Researcher: One exposed loop of this target carries an arginine with an aspartate right after it, so opposite charges sit side by side. What is the protein, and what is the antibody that faces it?

Modeller: The target is a gamma-glutamylcyclotransferase family protein from Bacillaceae, and the binder is an antibody Fv, made of VH and VL. The structures and the binding outcomes we discuss are all computed; none is measured.

Target sequence: MKNTFKVFVYGTLLVDESNHHVAKPYLHSVEPGIVKGFLYTVGPYPALLADPNGMEIKGEWFTVDAVGLKRMDELEGYHENRDQNYYERIIINDCYSNAEGFVYVFKEEQVAGLDLIECGSWRDYRNNK

Starting antibody, VH and VL: VH: EVQLQQSGAELVKPGASVKLSCTASGFTDKYPQMHWVKQRPEQGLEWIGRIFINNGNTKYDPKFQGKATITADTSSNSAYLQLSSLTSEDTAVYYCSRDSKQSPLLYWGQGTLVTVSA VL: DIQMTQSPSSLSASLGGKVTITCKASQDIDDSLAWYQHKPGKGPRLLIHYASSLQPGIPSRFSGSGSGRDYSFSISNLEPEDIATYYCLQYVSSPTFGGGTKLEIK

Here is the predicted structure of the unmutated complex.
Amino acid sequence: MKNTFKVFVYGTLLVDESNHHVAKPYLHSVEPGIVKGFLYTVGPYPALLADPNGMEIKGEWFTVDAVGLKRMDELEGYHENRDQNYYERIIINDCYSNAEGFVYVFKEEQVAGLDLIECGSWRDYRNNK
Amino acid sequence: EVQLQQSGAELVKPGASVKLSCTASGFTDKYPQMHWVKQRPEQGLEWIGRIFINNGNTKYDPKFQGKATITADTSSNSAYLQLSSLTSEDTAVYYCSRDSKQSPLLYWGQGTLVTVSA
Amino acid sequence: DIQMTQSPSSLSASLGGKVTITCKASQDIDDSLAWYQHKPGKGPRLLIHYASSLQPGIPSRFSGSGSGRDYSFSISNLEPEDIATYYCLQYVSSPTFGGGTKLEIK
């Protein structure tokens, strides 16, 4: 059954964050997760640069159906048949569990000049602002 | 609240160059991509190119390579369009524009009229 | 290098009526298509993105449809403020506008 997808979220889609409602109707499960990279603030939302040599980035693994994945893609400005998207969607692995799935990322050229979120957590960063 | 403010109208002679500016203010995010679009009377809208303001990376429509040069100043959150070797074909309104996450070219400046006249 | 063929180039309609404008892409663009309204002295206004998704604040009498290479844009219950030029835009790659459609109210 290939009707569900795992997606690592780390920003406004997180449980209790401003855009969680986009995923919530299609959400089968939520589990804590950690991936490697560098987290930047774009202002009202973050962007991840995935990097296996980067920092530990805190987030949540969502399991969603295909409609949920499509809605999350639309929110993040991603379409698989576009050459350039607002966020790109790639495959990533959890640091500690066997979880593997999608994550929305910026490319290196998009993050140059943005401020690094040194604590690796959007929620903690936002709460300390 | 959000605004793309463009420089004023230009009256220039054939063969000269002109540099137009576009300054972003009121945006809550630092998404770096800015577009330039040309609008000639009777010919519609034409995408010229785009720049990432944070690092100067550009991409152009092939029709404008050699004609247009897009630059940026990160400190003022501004993009610039320089047009060289002006001819009557360059008489147009030039717009800057910015995307949102869901929508292409959502925010637009007011436009800058360039008139090339002998 | 994706070309957009927009039809018609101009059209005239009555208040309260309905108009339909089409755009054909030179290749499949998989709904990466937007529609803009442009009035003299102002920057273009985005009406519809992703072929059929209406921007916030845009009246529901504006609509978009289509798929693949063939897309349509309609305005129902025409009002005087709808006098404008309308453009499609593909955004699969470097954006390309259609040639535009000038709408007049007779």

Researcher: How does the starting antibody sit on that loop?

Modeller: Numbering runs sequentially along each chain. The arginine is target Arg82 and its neighbour is Asp83. In the model, VL covers this loop, with Ser32 and Tyr91 on Arg82. VH covers the rest: its Lys101 forms a salt bridge with target Glu76 and lies among Tyr45, Tyr86 and Tyr87.

Researcher: Start with VL Ser32, which hydrogen-bonds to target Arg82 and rests against it. What does S32Y do?

Modeller: This mutant ranks far lower, so the starting antibody remains the working design. The model finds no pose it can trust, which leaves no new contacts to read. Tyrosine is much larger than serine, and probably there is no room for it here.

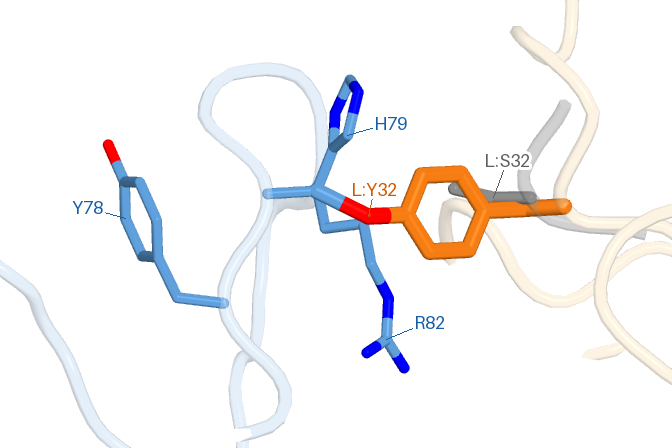
This close-up shows VL S32Y, with the old side chain in gray, the new one in orange and target Tyr78, His79 and Arg82 in blue. Only one of the repeated predictions is pictured each time, with dashes for its possible hydrogen bonds; the discussion ignores those that don't recur across predictions.

Researcher: Next is VL S94G. Does Ser94 touch the target at all?

Modeller: Not steadily, and neither does the glycine. Even so, the mutant ranks higher and becomes the working design. Next door, VL Ser93 gains a hydrogen bond to target Asp83, while VH Gln102 loses one to the backbone of Leu75. Glycine's flexibility may help Ser93 settle, but the contacts alone don't prove it.

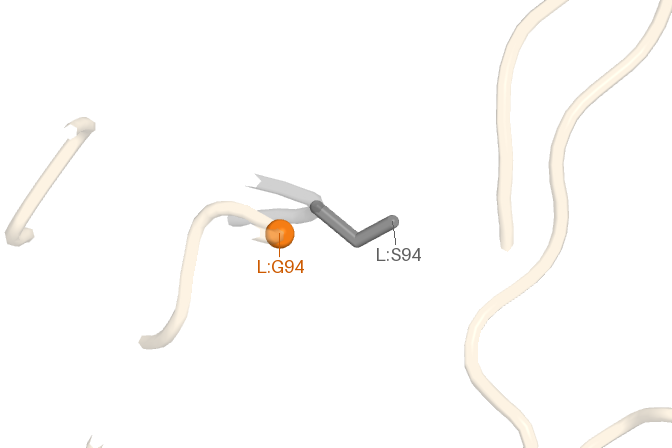
This close-up shows VL S94G, where no target residue is close enough to be drawn.

Researcher: What about VH K101V, at the lysine that pairs with Glu76?

Modeller: That substitution is predicted to be damaging, and the working design stays as it is. Val101 still packs against target Tyr45, Glu76, Tyr86 and Tyr87, but the salt bridge is gone. VH Tyr31 picks up a hydrogen bond to Gln110, and VH Asn55 loses its packing on Glu109. The likely reason is charge: valine has none to offer Glu76.

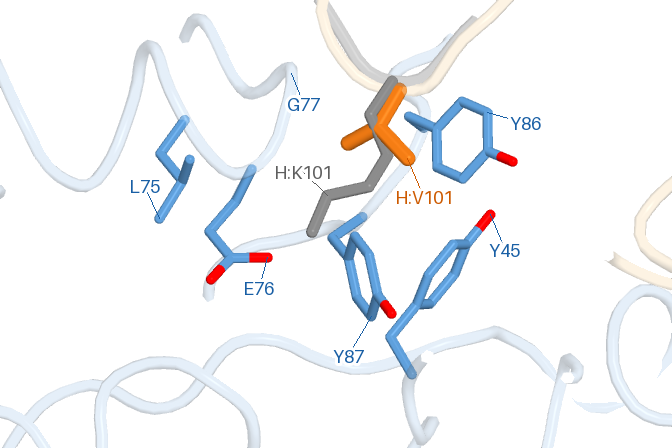
This close-up shows VH K101V beside target Tyr45, Leu75, Glu76, Gly77, Tyr86 and Tyr87.

Researcher: Now two substitutions together: VH M34I and VL S93R. Met34 has no steady target contact, and Ser93 hydrogen-bonds to Asp83.

Modeller: The pair is tolerated, with no real change in rank, so it isn't carried forward. Ile34 also makes no steady contact. Arg93 swaps the hydrogen bond for a salt bridge with Asp83, as opposite charges would allow, and the two arrangements seem to be worth about the same.

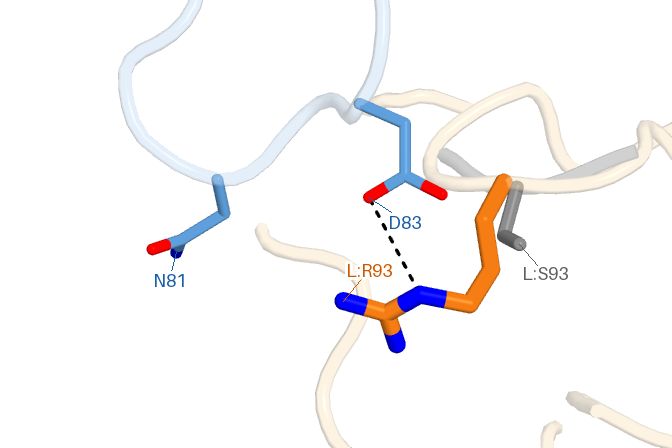
This close-up shows VL S93R beside target Asn81 and Asp83.

Researcher: Another pair, VH R50T and VL Y50S. What do the old residues hold?

Modeller: VH Arg50 hydrogen-bonds to target Gln84, and VL Tyr50 packs on Glu74 and His79. By the model, this mutant is about as likely to bind as the working design, which stays. Neither new side chain keeps a steady contact. Perhaps both old contacts count for little, though a gain at one position could hide a loss at the other.

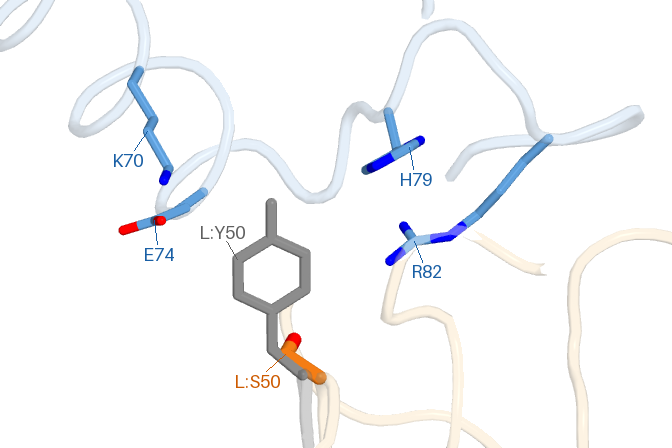
This close-up shows VL Y50S beside target Lys70, Glu74, His79 and Arg82.

Researcher: And VL Y50H, combined with VH T28S?

Modeller: Thr28 only grazes Val42, Gly43 and Pro44, while Tyr50 has the packing just described. The rank again hardly moves, and the working design is kept. Ser28 now packs on Pro44, and His50 has only slight contact with Glu74, His79 and Arg82. Once more, thinner contact at VL 50 comes without a visible penalty.

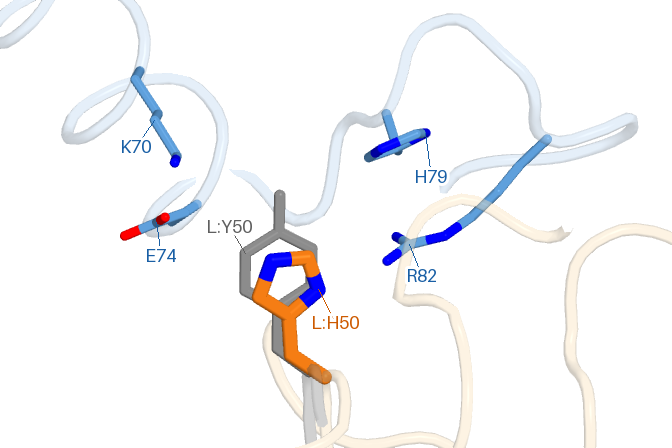
This close-up shows VL Y50H beside target Lys70, Glu74, His79 and Arg82.

Researcher: Three VL substitutions at once: S32L, Y91D and V92K. Ser32 hydrogen-bonds to Arg82, Tyr91 packs on it, and Val92 makes a backbone-to-backbone hydrogen bond with Asp83.

Modeller: Together they are predicted to be advantageous, and this mutant is the new working design. Leu32 packs on His79 and Arg82, Asp91 forms a salt bridge with Arg82, and Lys92 packs on Asn81 while keeping the backbone bond. VL Asp30 also packs on Asn81 but gives up its hydrogen bond to His79, and VH Asn55 loses Glu109. An acid facing an arginine is a plausible source of the gain, but the three can't be separated here.

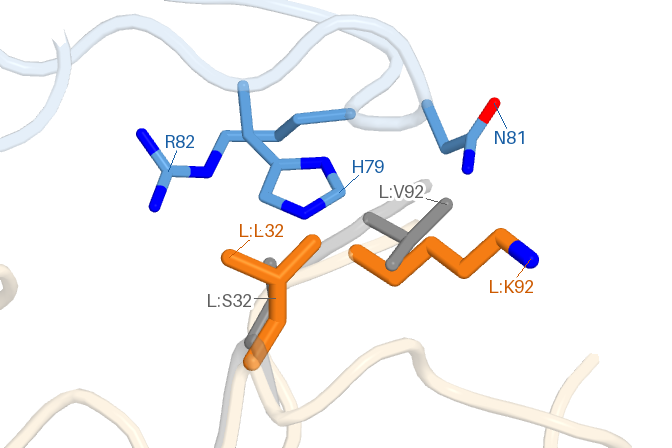
This close-up shows VL S32L and V92K beside target His79, Asn81 and Arg82.

Researcher: VL S93R returns, this time with VH Y31S. Tyr31 packs on target Tyr86, and Ser93 holds its hydrogen bond to Asp83.

Modeller: The mutant ranks lower, so the working design stands. Ser31 merely brushes Val42, Tyr86 and Phe106, and Arg93 packs on Asp83 without a salt bridge. VH Lys59 and the backbone of VL Gly94 both gain bonds to Asp83, but VH Asn54 loses its hydrogen bonds to the backbones of Glu109 and Ala112. Losing the aromatic ring at VH 31 may hurt, though the pair leaves that unproven.

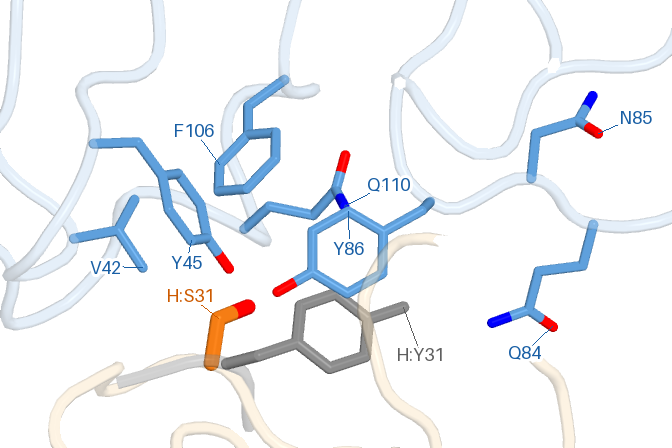
This close-up shows VH Y31S beside target Val42, Tyr45, Gln84, Asn85, Tyr86, Phe106 and Gln110.

Researcher: Does VL Lys92 matter by itself? Try K92T, given that Lys92 packs on Asn81 and bonds to Asp83 through its backbone.

Modeller: It appears to, since this mutant is less likely to bind, by the model, and is set aside. Thr92 keeps the backbone bond but loses Asn81, as does VL Asp30. New bonds from VH Lys59 to Asp83, from Asp30 to His79 and from the backbone of Asp91 to Arg82 don't make up for it. Threonine is probably too short to replace the lysine.

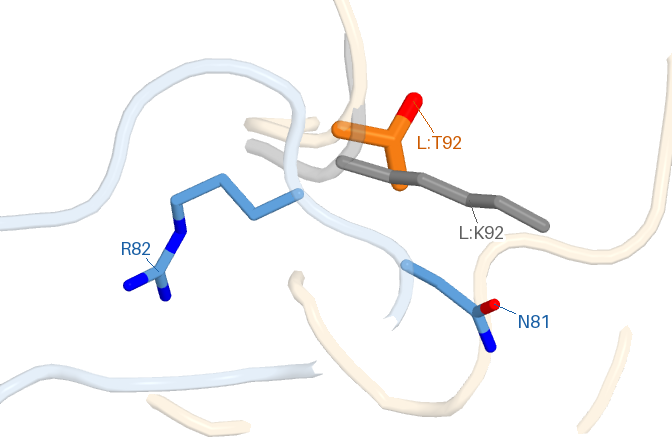
This close-up shows VL K92T beside target Asn81 and Arg82.

Researcher: VL D91E keeps the acid but lengthens it. Asp91 holds a salt bridge with Arg82. Does the length matter?

Modeller: Apparently not: the substitution is tolerated, with rank essentially level, and the working design keeps Asp91. Glu91 makes the same salt bridge, which suggests that the negative charge is the useful feature.

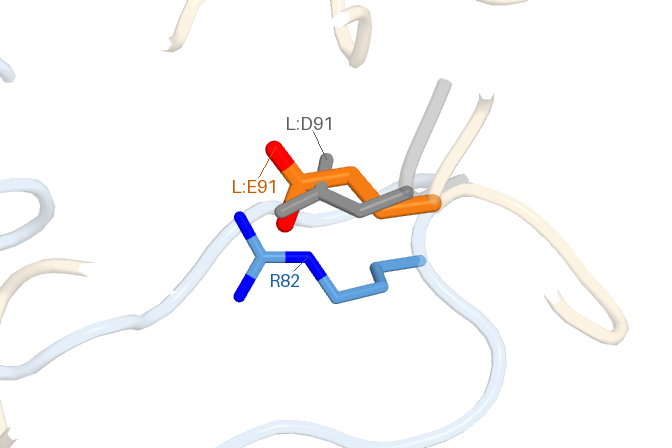
This close-up shows VL D91E beside target Arg82.

Researcher: Another triple: VH R50S, VH S100Y and VL L32V. Arg50 hydrogen-bonds to Gln84, Ser100 lightly touches Tyr86, and Leu32 packs on His79 and Arg82.

Modeller: This one ranks far lower and is dropped. The whole pose shifts. Ser50 and Tyr100 have no steady contact, and Val32 packs on Asn81 and Arg82 but not His79. VH Asp29 leaves Pro44 and Tyr45, while VH Lys30 moves onto Tyr45 and Glu76. The bulk of Tyr100 is one suspect, but nothing here isolates it.

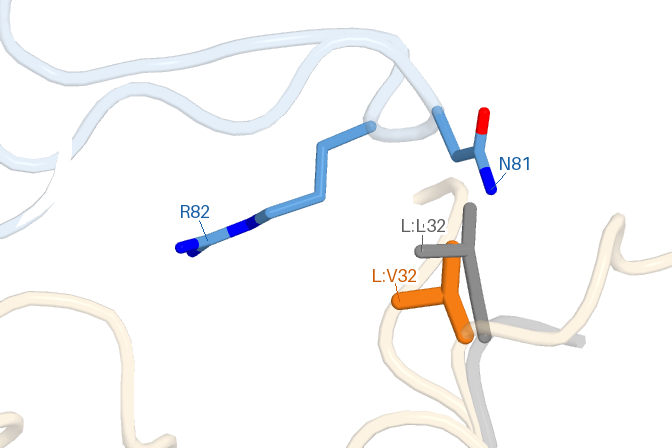
This close-up shows VL L32V beside target Asn81 and Arg82, with the old binder laid onto the new pose.

Researcher: Now VH I53P with VH L105R. Neither old residue steadily touches the target.

Modeller: Nor do the new ones, yet the mutant ranks higher and becomes the working design. Elsewhere in VH, Pro32 now packs on Tyr86, Asn54 hydrogen-bonds to the backbone of Gln110, and Asn55 packs on Glu109. Against that, Lys30 loses Leu114 and Asp115, and Tyr31 loses Tyr86. Proline may stiffen its loop, but the contacts don't settle the cause or divide the credit.

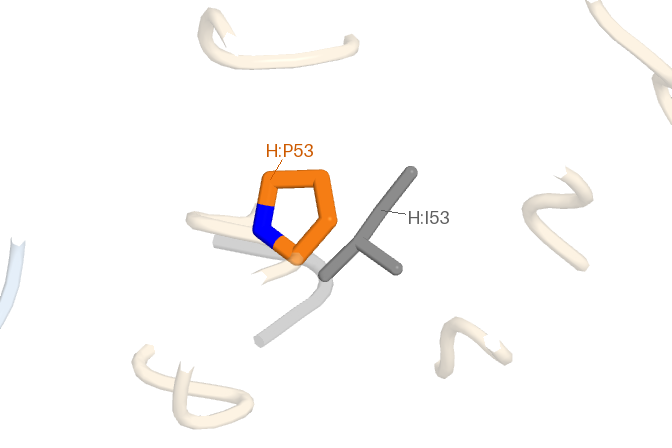
This close-up shows VH I53P, where no target residue is close enough to be drawn.

Researcher: In this new setting, what happens with VH Y31S and VL S93R? Tyr31 now has no steady contact, and Ser93 still bonds to Asp83.

Modeller: The pair is again predicted to be damaging, and the working design is unchanged. Ser31 actually gains packing on Phe106 and a hydrogen bond to the backbone of Gln110. Arg93 just skims Asp83, although VH Lys59 and the backbone of VL Gly94 bond to it. The contacts don't fully explain the drop; the lost Ser93 bond may contribute.

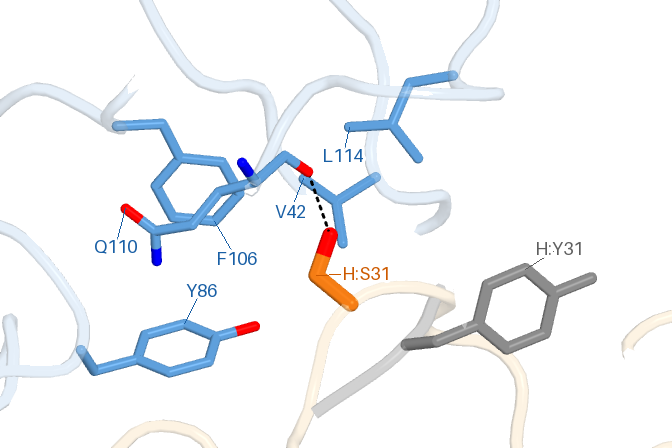
This close-up shows VH Y31S beside target Val42, Tyr86, Phe106, Gln110 and Leu114.

Researcher: And VH P32S, at the proline that packs on Tyr86?

Modeller: It ranks lower, and the working design holds. Ser32 has no steady contact. VH Lys30 regains Val42 packing and a salt bridge with Asp115, but that isn't enough. Small, polar serine probably covers the tyrosine ring less well.

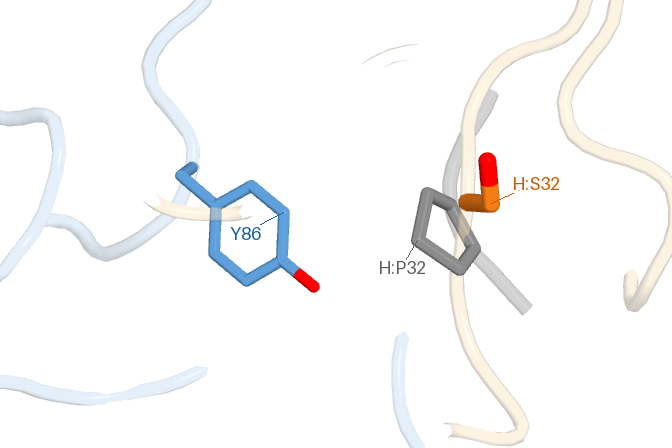
This close-up shows VH P32S beside target Tyr86.

Researcher: Which design finishes as the best?

Modeller: The mutant with VH I53P and L105R, which also carries VL S94G, S32L, Y91D and V92K. It is predicted to rank far higher than the starting antibody.

Final design, VH and VL: VH: EVQLQQSGAELVKPGASVKLSCTASGFTDKYPQMHWVKQRPEQGLEWIGRIFPNNGNTKYDPKFQGKATITADTSSNSAYLQLSSLTSEDTAVYYCSRDSKQSPRLYWGQGTLVTVSA VL: DIQMTQSPSSLSASLGGKVTITCKASQDIDDLLAWYQHKPGKGPRLLIHYASSLQPGIPSRFSGSGSGRDYSFSISNLEPEDIATYYCLQDKSGPTFGGGTKLEIK

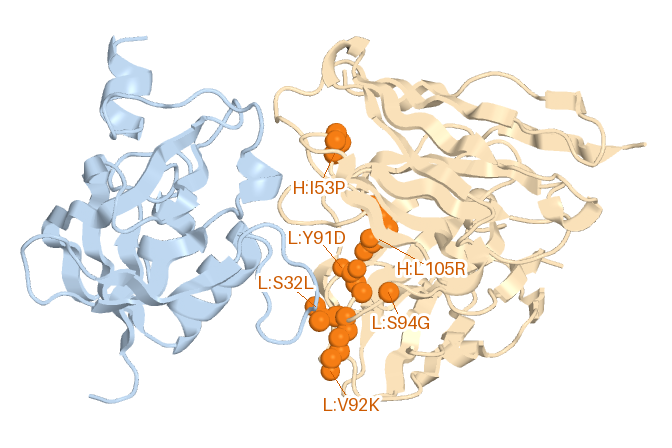
The whole final complex is shown with the target in pale blue, the binder in pale orange and the side chains that differ from the start as orange spheres.

Researcher: So what does this target want from a binder?

Modeller: The predictions favor matching its charges. VH 101 should be a lysine for Glu76, because valine keeps the packing and still ranks lower. VL 91 suits an acid facing Arg82, and aspartate and glutamate do equally well. VL 92 favors a long lysine that reaches Asn81, and VH 32 favors proline against Tyr86.

Researcher: And where is more caution needed?

Modeller: At VL 32, avoid tyrosine; leucine sits in the best design, but its own share is unknown. Serine at VL 93 is the safer choice, since arginine never helps in the pairs tried. Keeping tyrosine at VH 31 also looks prudent, though serine there is tested only alongside that arginine. VL 50 seems forgiving, again judging only from pairs. Finally, VL S94G and the VH I53P and L105R pair show that positions without target contact can still shift the prediction.